Side-chain swaps in a minibinder for 3-oxoacyl-[acyl-carrier protein] reductase

The target was 3-oxoacyl-[acyl-carrier protein] reductase from Enterobacterales, possibly a single domain of it.

Target sequence: MVNLTTTASEKIALVTGGSRGIGREIVLSLARDGVGYIGIHCGKNQEAARHVVTELRALNVEADIFTADFGNNAEQAALGLWEAFYNRLKDKGYNDVDILINCAGIAPSTSLIETTLNDYQAVMSVNVEAPFFLLKAAAPHINTGGRVINVSTVLTRVSDPQRAIYAASKGAINALTLSLAT

Starting binder: SIEELLKELISKAIKIILDSPEFEDEDGDIEKIKFPGFKIEIEEEDGEVTVRVYIKNKGERYISLSS

This is the structural model for those sequences.
């Protein structure tokens, strides 16, 4: 017996880093709570994201995969991600997004002294620049009552000397989140 | 298992966020808060998982979900 819709929902979500780990669990939780469409962002490897889409379809939730490499020209990658997602919404007859979740991130093991410029730039690109410019692009298209959710770390409050740049990057995201909340 | 606990706590955290009412500033003007920001912190230590949901209009307060 096919039950195509038991709790129809018009809510629309975009989740970065939604194919693995915490992001995958967030995506699946949104689906179980009746979100009707989920854009799943991943980097270059789409295999994990396809498995998540299969699980979502078993729950009668529509989903599409959007790839973007936030480690390379984060502003352009974030704008490209938003444009691809927004164009897909228009194709489906939707207009705006209800839930935006910034979960994509990297956490290299490197102390303050050992952090190279490349480590610094990669972490700032993925963890700060990409979510900032994604939110900037998305902001005019977030519905009234929409939710912006930033996944962060306890390391902004508890020391780990092998995560210095990661902790700093999430401190920046915490400040951005507070700015929206105030 | 840790994985099952994490799934349960994330599900509770997401539901809390989705069920949150629209936020107001101190003057009660909803128009000043277009899209409130939420923060989820996840900590695993010694086989225990804690998920904290930070909600805008409660200052830096959070709701702690733990195993």
């Amino acid at each position: 017996m096919v039950n195509l819709t038991t709790t129809a929902s018009e809510k629309i979500a975009l989740v970065t880093g939604g194919s693995r780990g915490i992001g995958r669990e967030i995506v699946l939780s949104l689906a179980r709570d009746g979100v009707g469409y989920i854009g799943i962002h991943c980097g270059k490897n789409q295999e994990a994201a396809r498995h998540v889409v299969t699980e979502l379809r078993a729950l009668n939730v529509e989903a599409d995969i959007f790839t973007a490499d936030f480690g390379n020209n984060a502003e352009q990658a974030a704008l490209g991600l938003w444009e691809a997602f927004y164009n897909r919404l228009k194709d489906k007859g939707y207009n705006d997004v209800d839930i935006l979740i910034n979960c994509a991130g990297i956490a290299p093991s490197t102390s303050l002294i050992e952090t190279t410029l490349n480590d610094y730039q990669a972490v700032m690109s993925v963890n700060v620049e990409a979510p900032f410019f994604l939110l900037k692009a998305a902001a005019p298209h977030i519905n009234t009552g929409g939710r912006v959710i930033n996944v962060s770390t306890v390391l902004t409050r508890v020391s780990d000397p092998q995560r210095a740049i990661y902790a700093a990057s999430k401190g920046a995201i915490n400040a951005l989140t507070l700015s929206l909340a105030t | 298992s840790i994985e099952e606990l994490l799934k349960e706590l994330i599900s509770k955290a997401i539901k809390i966020i989705l069920d949150s009412p629209e936020f107001e500033d101190e003057d009660g003007d909803i128009e000043k808060i277009k899209f409130p920001g939420f923060k989820i912190e996840i900590e695993e230590e010694d086989g225990e998982v804690t998920v904290r949901v930070y909600i805008k209009n409660k200052g830096e307060r959070y709701i702690s979900l733990s195993s």

All structures and effects reported here come from computed predictions of the interface, not from measurements.

The first design made the swaps Phe35Trp/Phe38Leu in the binder's first strand. Phe35 had rested against target Ala139, Ile142, Val148 and Leu180, and Phe38 against target Arg147 and Ile149. It was expected to bind about as well as its parent, the starting binder, and was set aside. Trp35 reached target Leu135 and Leu38 kept its hydrophobic contacts, but backbone hydrogen bonds to target Val148 disappeared. Gains and losses may have cancelled.

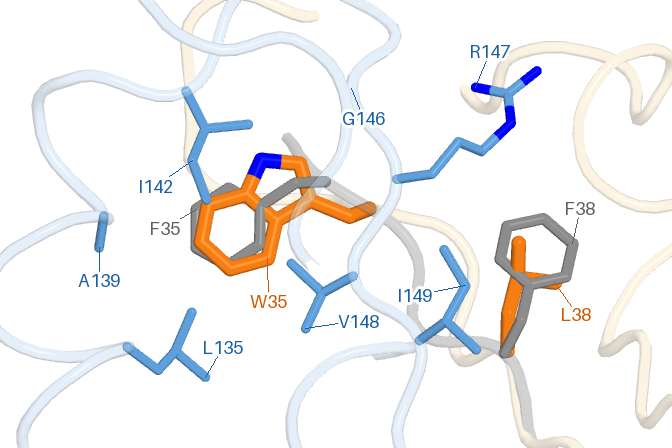
Phe35Trp/Phe38Leu near target Ile142, Arg147 and Ile149, with old side chains gray, new ones orange and target residues blue. The close-ups each come from a single predicted structure, whose polar contacts are dashed; the text counts only contacts that most of the models share.

Leu6Ile/Ile17Val/Glu43Asp altered two helix residues, which touched target Ile22 and the Arg147/Ile149 pair respectively, and a strand residue beside target Val154. Expected binding was essentially unchanged, and the parent stayed. Ile6 only grazed target Ile22, while Val17 and Asp43 preserved their contacts, as might suit such conservative swaps.

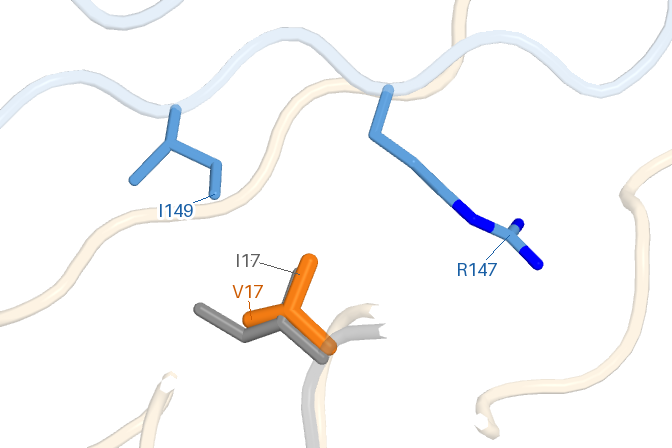
Ile17Val beside target Arg147 and Ile149.

In Lys34Pro/Ile42Val/Lys56Leu, loop residue Lys34 had hydrogen-bonded to the backbone of target Ala139, strand residue Ile42 had touched target Ile22, and loop residue Lys56 had met target Ala181. The design was expected to be a stronger binder and became the parent. Pro34 settled against target Ile142, Val42 still reached Ile22, and Leu56 contacted Thr177. Nonpolar side chains may suit these patches better than lysines.

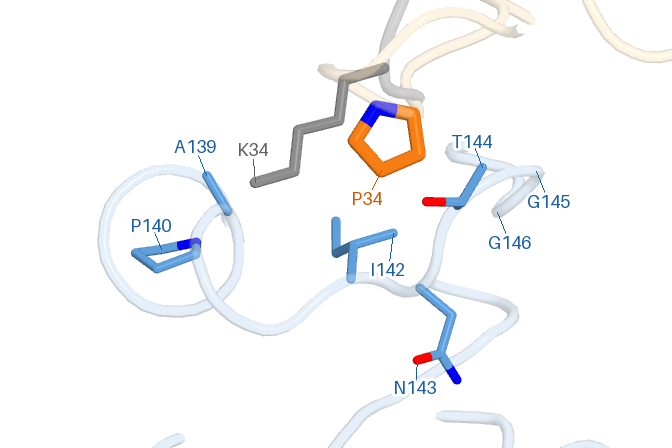
Lys34Pro beside target Ala139, Ile142 and Gly145.

Pro34His/Phe38Trp replaced the proline against target Ile142 and the ring over target Arg147 and Ile149. A much weaker binder was expected, so neither swap was kept. Trp38 retained its contacts, but His34 instead bonded to the backbone of target Thr182, suggesting that the loop had rearranged without its proline.

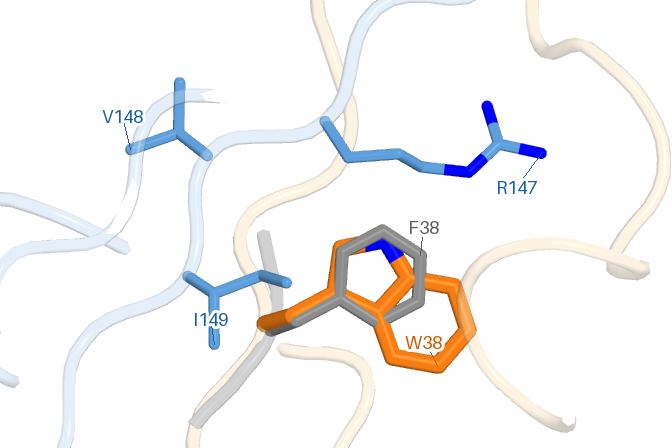
Phe38Trp beside target Arg147, Val148 and Ile149.

Next came Leu6Met/Ile17Leu/Pro21Arg/Val42Ser. Leu6 had no consistent partner, Ile17 lay against target Arg147 and Ile149, loop residue Pro21 brushed that arginine, and Val42 met target Ile22. This was expected to be a far weaker binder and was dropped. It could not be placed reliably on the target, so the cause was unclear, though serine would offer little to a hydrophobic partner.

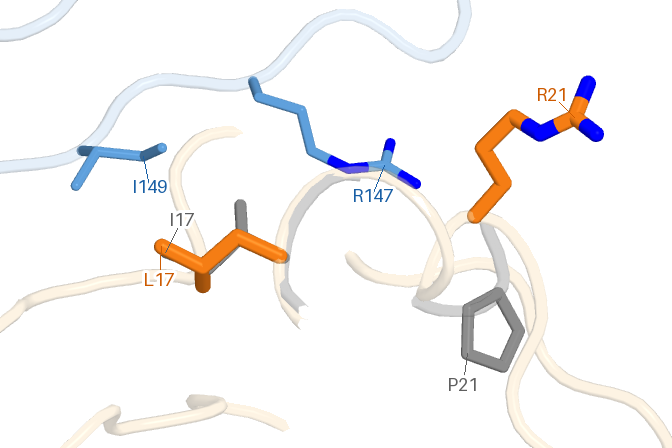
Ile17Leu/Pro21Arg near target Arg147 and Ile149.

Phe38Lys/Ile40Val/Glu41Arg/Glu45Ser all fell in the first strand. Phe38 and Ile40 both covered target Ile149 and paired with the target's backbone, Glu41 touched target Ser152, and Glu45 had no regular contact. The design was expected to bind far more weakly and was discarded. Its position on the target was uncertain, but positive charges near target Arg147 and Arg157 could have been repelled.

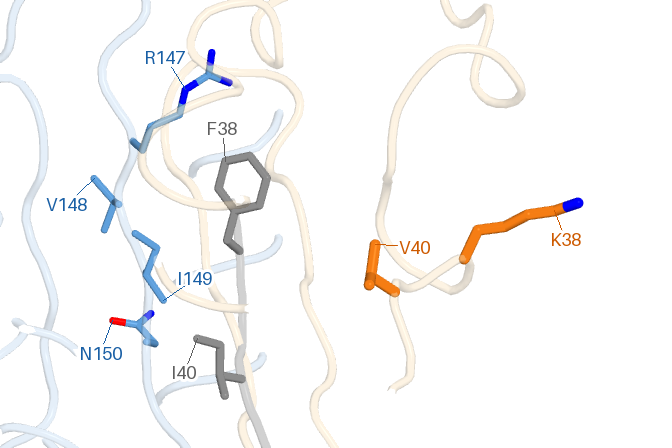
Phe38Lys/Ile40Val laid onto the parent's pose, near target Arg147, Ile149 and Asn150.

Pro34Leu/Phe35Tyr/Glu44Asp changed two neighbours of target Ile142, with Phe35 also reaching target Ala139, Val148 and Leu180; Glu44 had no lasting partner. The expectation was a much weaker binder, and the parent remained. No dependable binding arrangement emerged. A looser loop or a hydroxyl in a nonpolar patch might have been responsible.

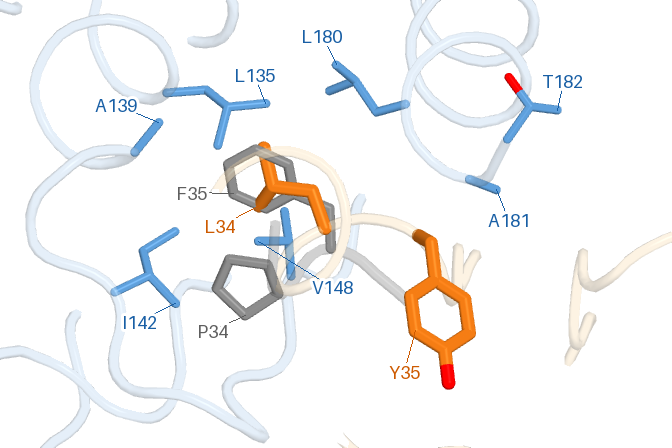
Pro34Leu/Phe35Tyr near target Ile142, Val148 and Leu180.

In Ser11Asp/Pro36Phe/Gly37Trp/Lys39Arg, helix residue Ser11 had grazed target Ser29. Along the strand, Pro36 had touched target Gly146, Gly37 had skimmed target Val148, Thr177 and Ala181, and Lys39 had met target Ser152 and Asn174. The design was expected to be a far stronger binder and became the parent. Asp11 hydrogen-bonded to target Ser29 and formed a salt bridge with Arg32. Phe36 made backbone hydrogen bonds to target Gly146 and Val148, helped by the amide hydrogen that proline lacks. Trp37 covered target Leu135, Val148, Leu180 and Ala181, while Arg39 kept the lysine's neighbours. Better strand pairing, hydrophobic burial and charge matching could all have contributed.

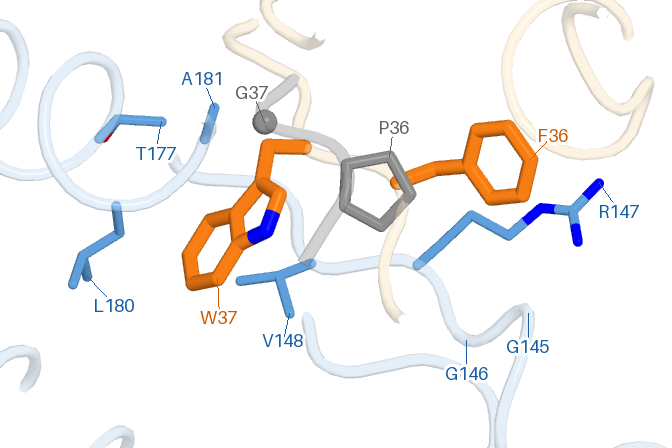
Pro36Phe/Gly37Trp among target Gly146, Arg147, Val148 and Leu180.

Pro34Gln/Tyr54Trp involved the proline, now backbone-bonded to target Gly145, and a second-strand tyrosine hydrogen-bonded to target Arg157. The result was expected to be a weaker binder and was not kept. The binder shifted, Gln34 paired with target Gly146 and Val148, and Trp54 found no stable partner. The altered strand register or the missing tyrosine bond may explain the decline.

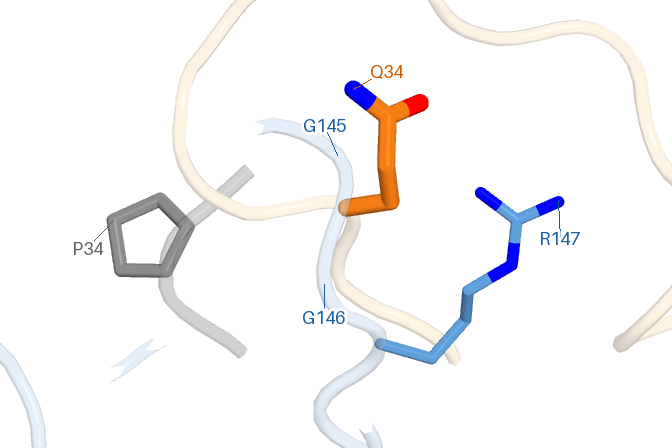
Pro34Gln near target Gly145, Gly146 and Arg147, with the old binder laid onto the new pose.

Phe35Tyr/Phe36Leu/Arg39Pro/Glu41Ile reworked the first strand. Phe35 had touched target Ile142, Phe36 target Gly145 and Arg147, and Arg39 target Ser152 and Asn174, while Glu41 had a salt bridge to target Arg157. Much weaker binding was expected, and the parent stood. Tyr35 added target Gly146, Leu36 lost Gly145, Pro39 met Thr177 instead, and Ile41 could not form the bridge. That loss and a mid-strand proline were plausible causes.

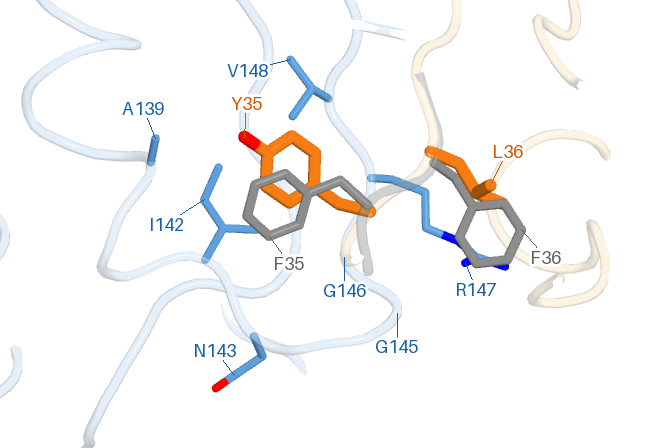
Phe35Tyr/Phe36Leu near target Ile142, Gly145 and Arg147.

Asp11Gln/Ile17Asp/Tyr54Glu replaced the binder's partners for target Ser29 and Arg32, for Arg147 and Ile149, and for Arg157, respectively. It was expected to be a far weaker binder and went no further. The complex was too uncertain to show contacts. Losing a salt bridge and putting a charge against target Ile149 were both possible costs.

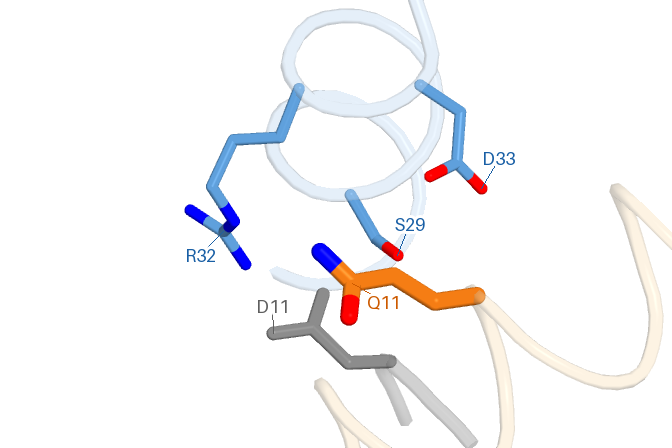
Asp11Gln laid onto the parent's pose, near target Ser29, Arg32 and Asp33.

Ile17Leu/Glu41Ala/Leu56Phe took residues that contacted target Arg147 and Ile149, bridged to target Arg157, and touched target Thr177, in that order. The parent was retained, as this was expected to be a much weaker binder. Leu17 lost target Arg147 and Ala41 lost the salt bridge, which apparently outweighed Phe56 spreading onto target Leu178 and Ala181.

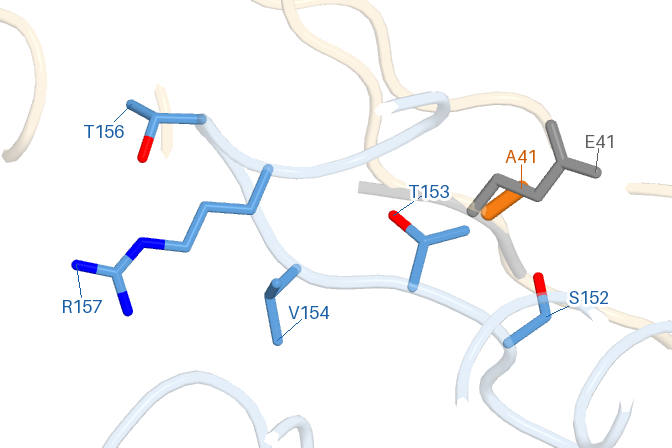
Glu41Ala near target Ser152, Thr153 and Arg157.

In Arg52Pro/Asn57Arg, second-strand Arg52 had lain against target Arg157 despite their like charges, and loop residue Asn57 had brushed target Ala181. A far weaker binder was expected, and it was dropped. Both new residues made only faint contact. Any relief from repulsion was perhaps outweighed by lost packing or by proline distorting the binder's sheet.

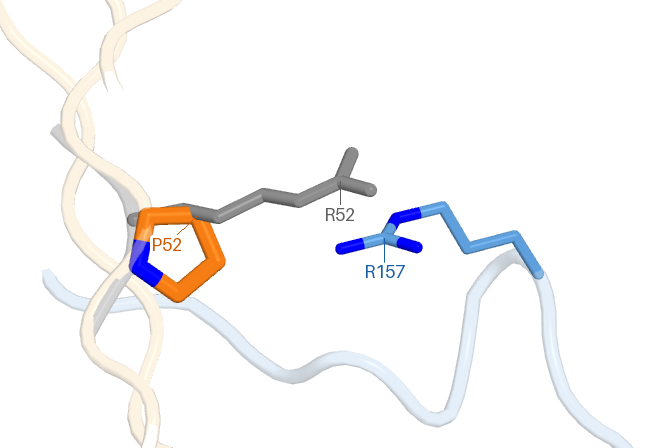
Arg52Pro beside target Arg157.

Asp11Glu/Ile16Glu/Ser20Ala/Arg39Gln followed. Asp11 held target Ser29 and Arg32, Ile16 had no consistent contact, loop residue Ser20 hydrogen-bonded to target Arg147, and Arg39 met target Ser152 and Asn174. This design was expected to be a weaker binder and was set aside. Glu11 kept the salt bridge and Gln39 its neighbours, but the side-chain bonds to target Ser29 and Arg147 vanished. Aspartate's shorter reach may fit position 11 better.

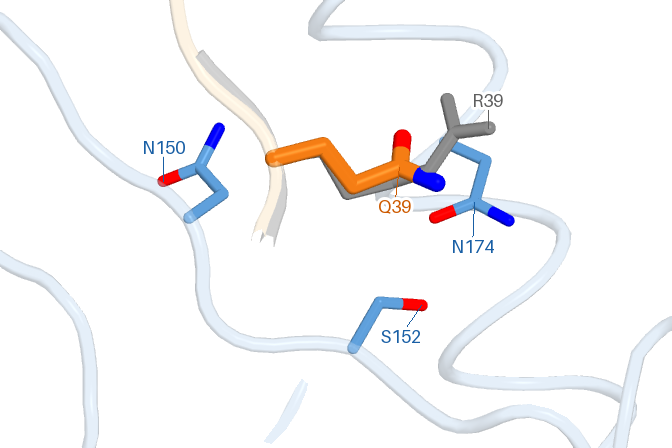
Arg39Gln near target Asn150, Ser152 and Asn174.

Ser20Ala/Phe35Ile again removed the hydroxyl bonded to target Arg147, along with the ring against target Ile142. It was expected to be a stronger binder and became the parent. Ala20 scarcely touched the arginine, so the serine's bond seemed dispensable. Ile35 reached both target Ile142 and Val148, and binder Ile33 gained a backbone bond to target Gly145. A branched, strand-favoring side chain may have seated this segment better.

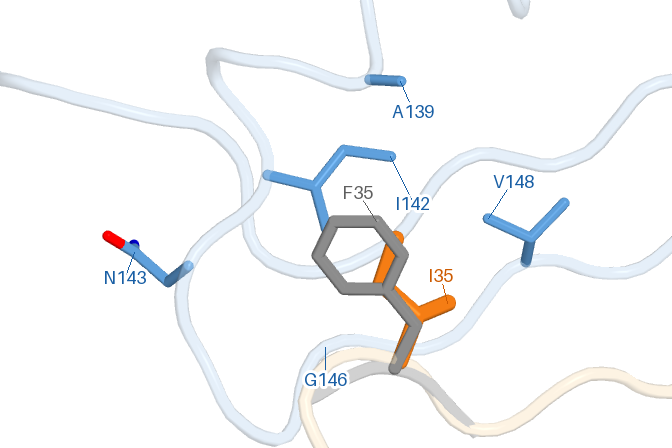
Phe35Ile near target Ile142 and Val148.

In Lys15Arg/Ile17Gln/Leu56Trp/Asn57Met, helix residue Lys15 had bridged to target Asp33 and Ile17 had covered target Arg147 and Ile149, while Leu56 and Asn57 lay by target Thr177 and Ala181. Binding was expected to be far weaker, leaving the parent in place. No trustworthy placement was found; a polar residue at 17 or excess bulk at 56 might have contributed.

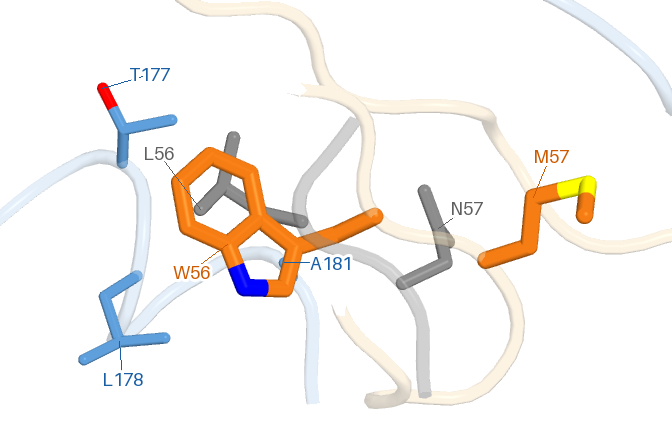
Leu56Trp/Asn57Met near target Thr177, Leu178 and Ala181.

Leu18Arg/Phe36Tyr/Phe38Tyr changed a helix residue against target Asp33 and Ile99, and the two strand rings flanking target Arg147. The design was expected to be a stronger binder, and its swaps were kept. Arg18 took over the salt bridge to target Asp33 from binder Lys15, and both tyrosines preserved the earlier packing and backbone bonds. The new charge pairing may have helped, although no swap was tested alone.

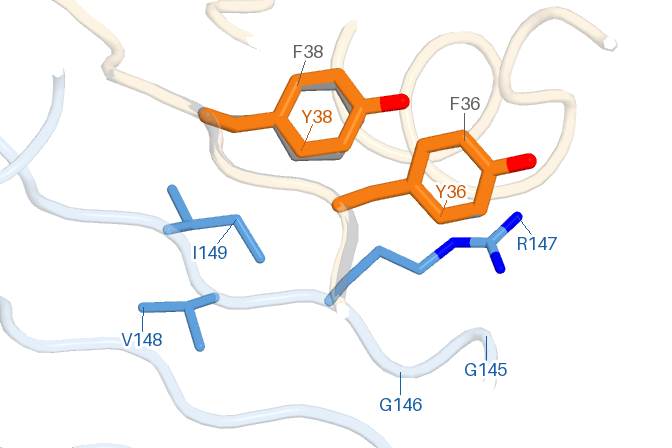
Phe36Tyr/Phe38Tyr beside target Gly145, Arg147 and Ile149.

That design was the best overall, with a confidently predicted interface, and was expected to be a far stronger binder than the start. It carried Ser11Asp/Leu18Arg/Ser20Ala/Lys34Pro/Phe35Ile/Pro36Tyr/Gly37Trp/Phe38Tyr/Lys39Arg/Ile42Val/Lys56Leu.

Final binder: SIEELLKELIDKAIKIIRDAPEFEDEDGDIEKIPIYWYRIEVEEEDGEVTVRVYILNKGERYISLSS

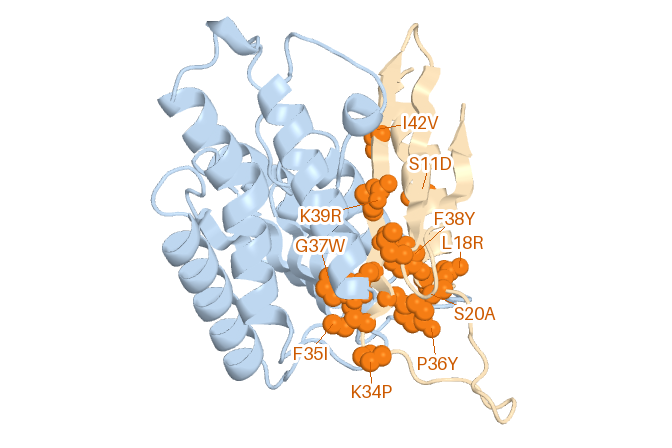
The whole final complex, with the target pale blue, the binder pale orange and side chains that differ from the start as orange spheres.

Although swaps always came in groups, the predictions favored a binder strand that paired with the target from Gly145 to Ser152. Along it, they favored Ile35 against target Ile142 and Val148, Trp37 over the hydrophobic patch at target Leu135 and Leu180, phenylalanine or tyrosine at 36 and 38 around target Arg147, and Ile40 against target Ile149. Glu41 paired with target Arg157, and nonpolar Val42 and Leu56 met target Ile22 and Thr177. In the helix, they favored Asp11 for target Ser29 and Arg32, Arg18 for target Asp33, and isoleucine or valine at 17 against target Ile149.

The predictions disfavored designs that put proline within the strands, replaced Pro34 in the preceding loop, or gave up Glu41. They also went against those with leucine or a polar residue at binder position 17, tyrosine at 35, or a large aromatic at 56.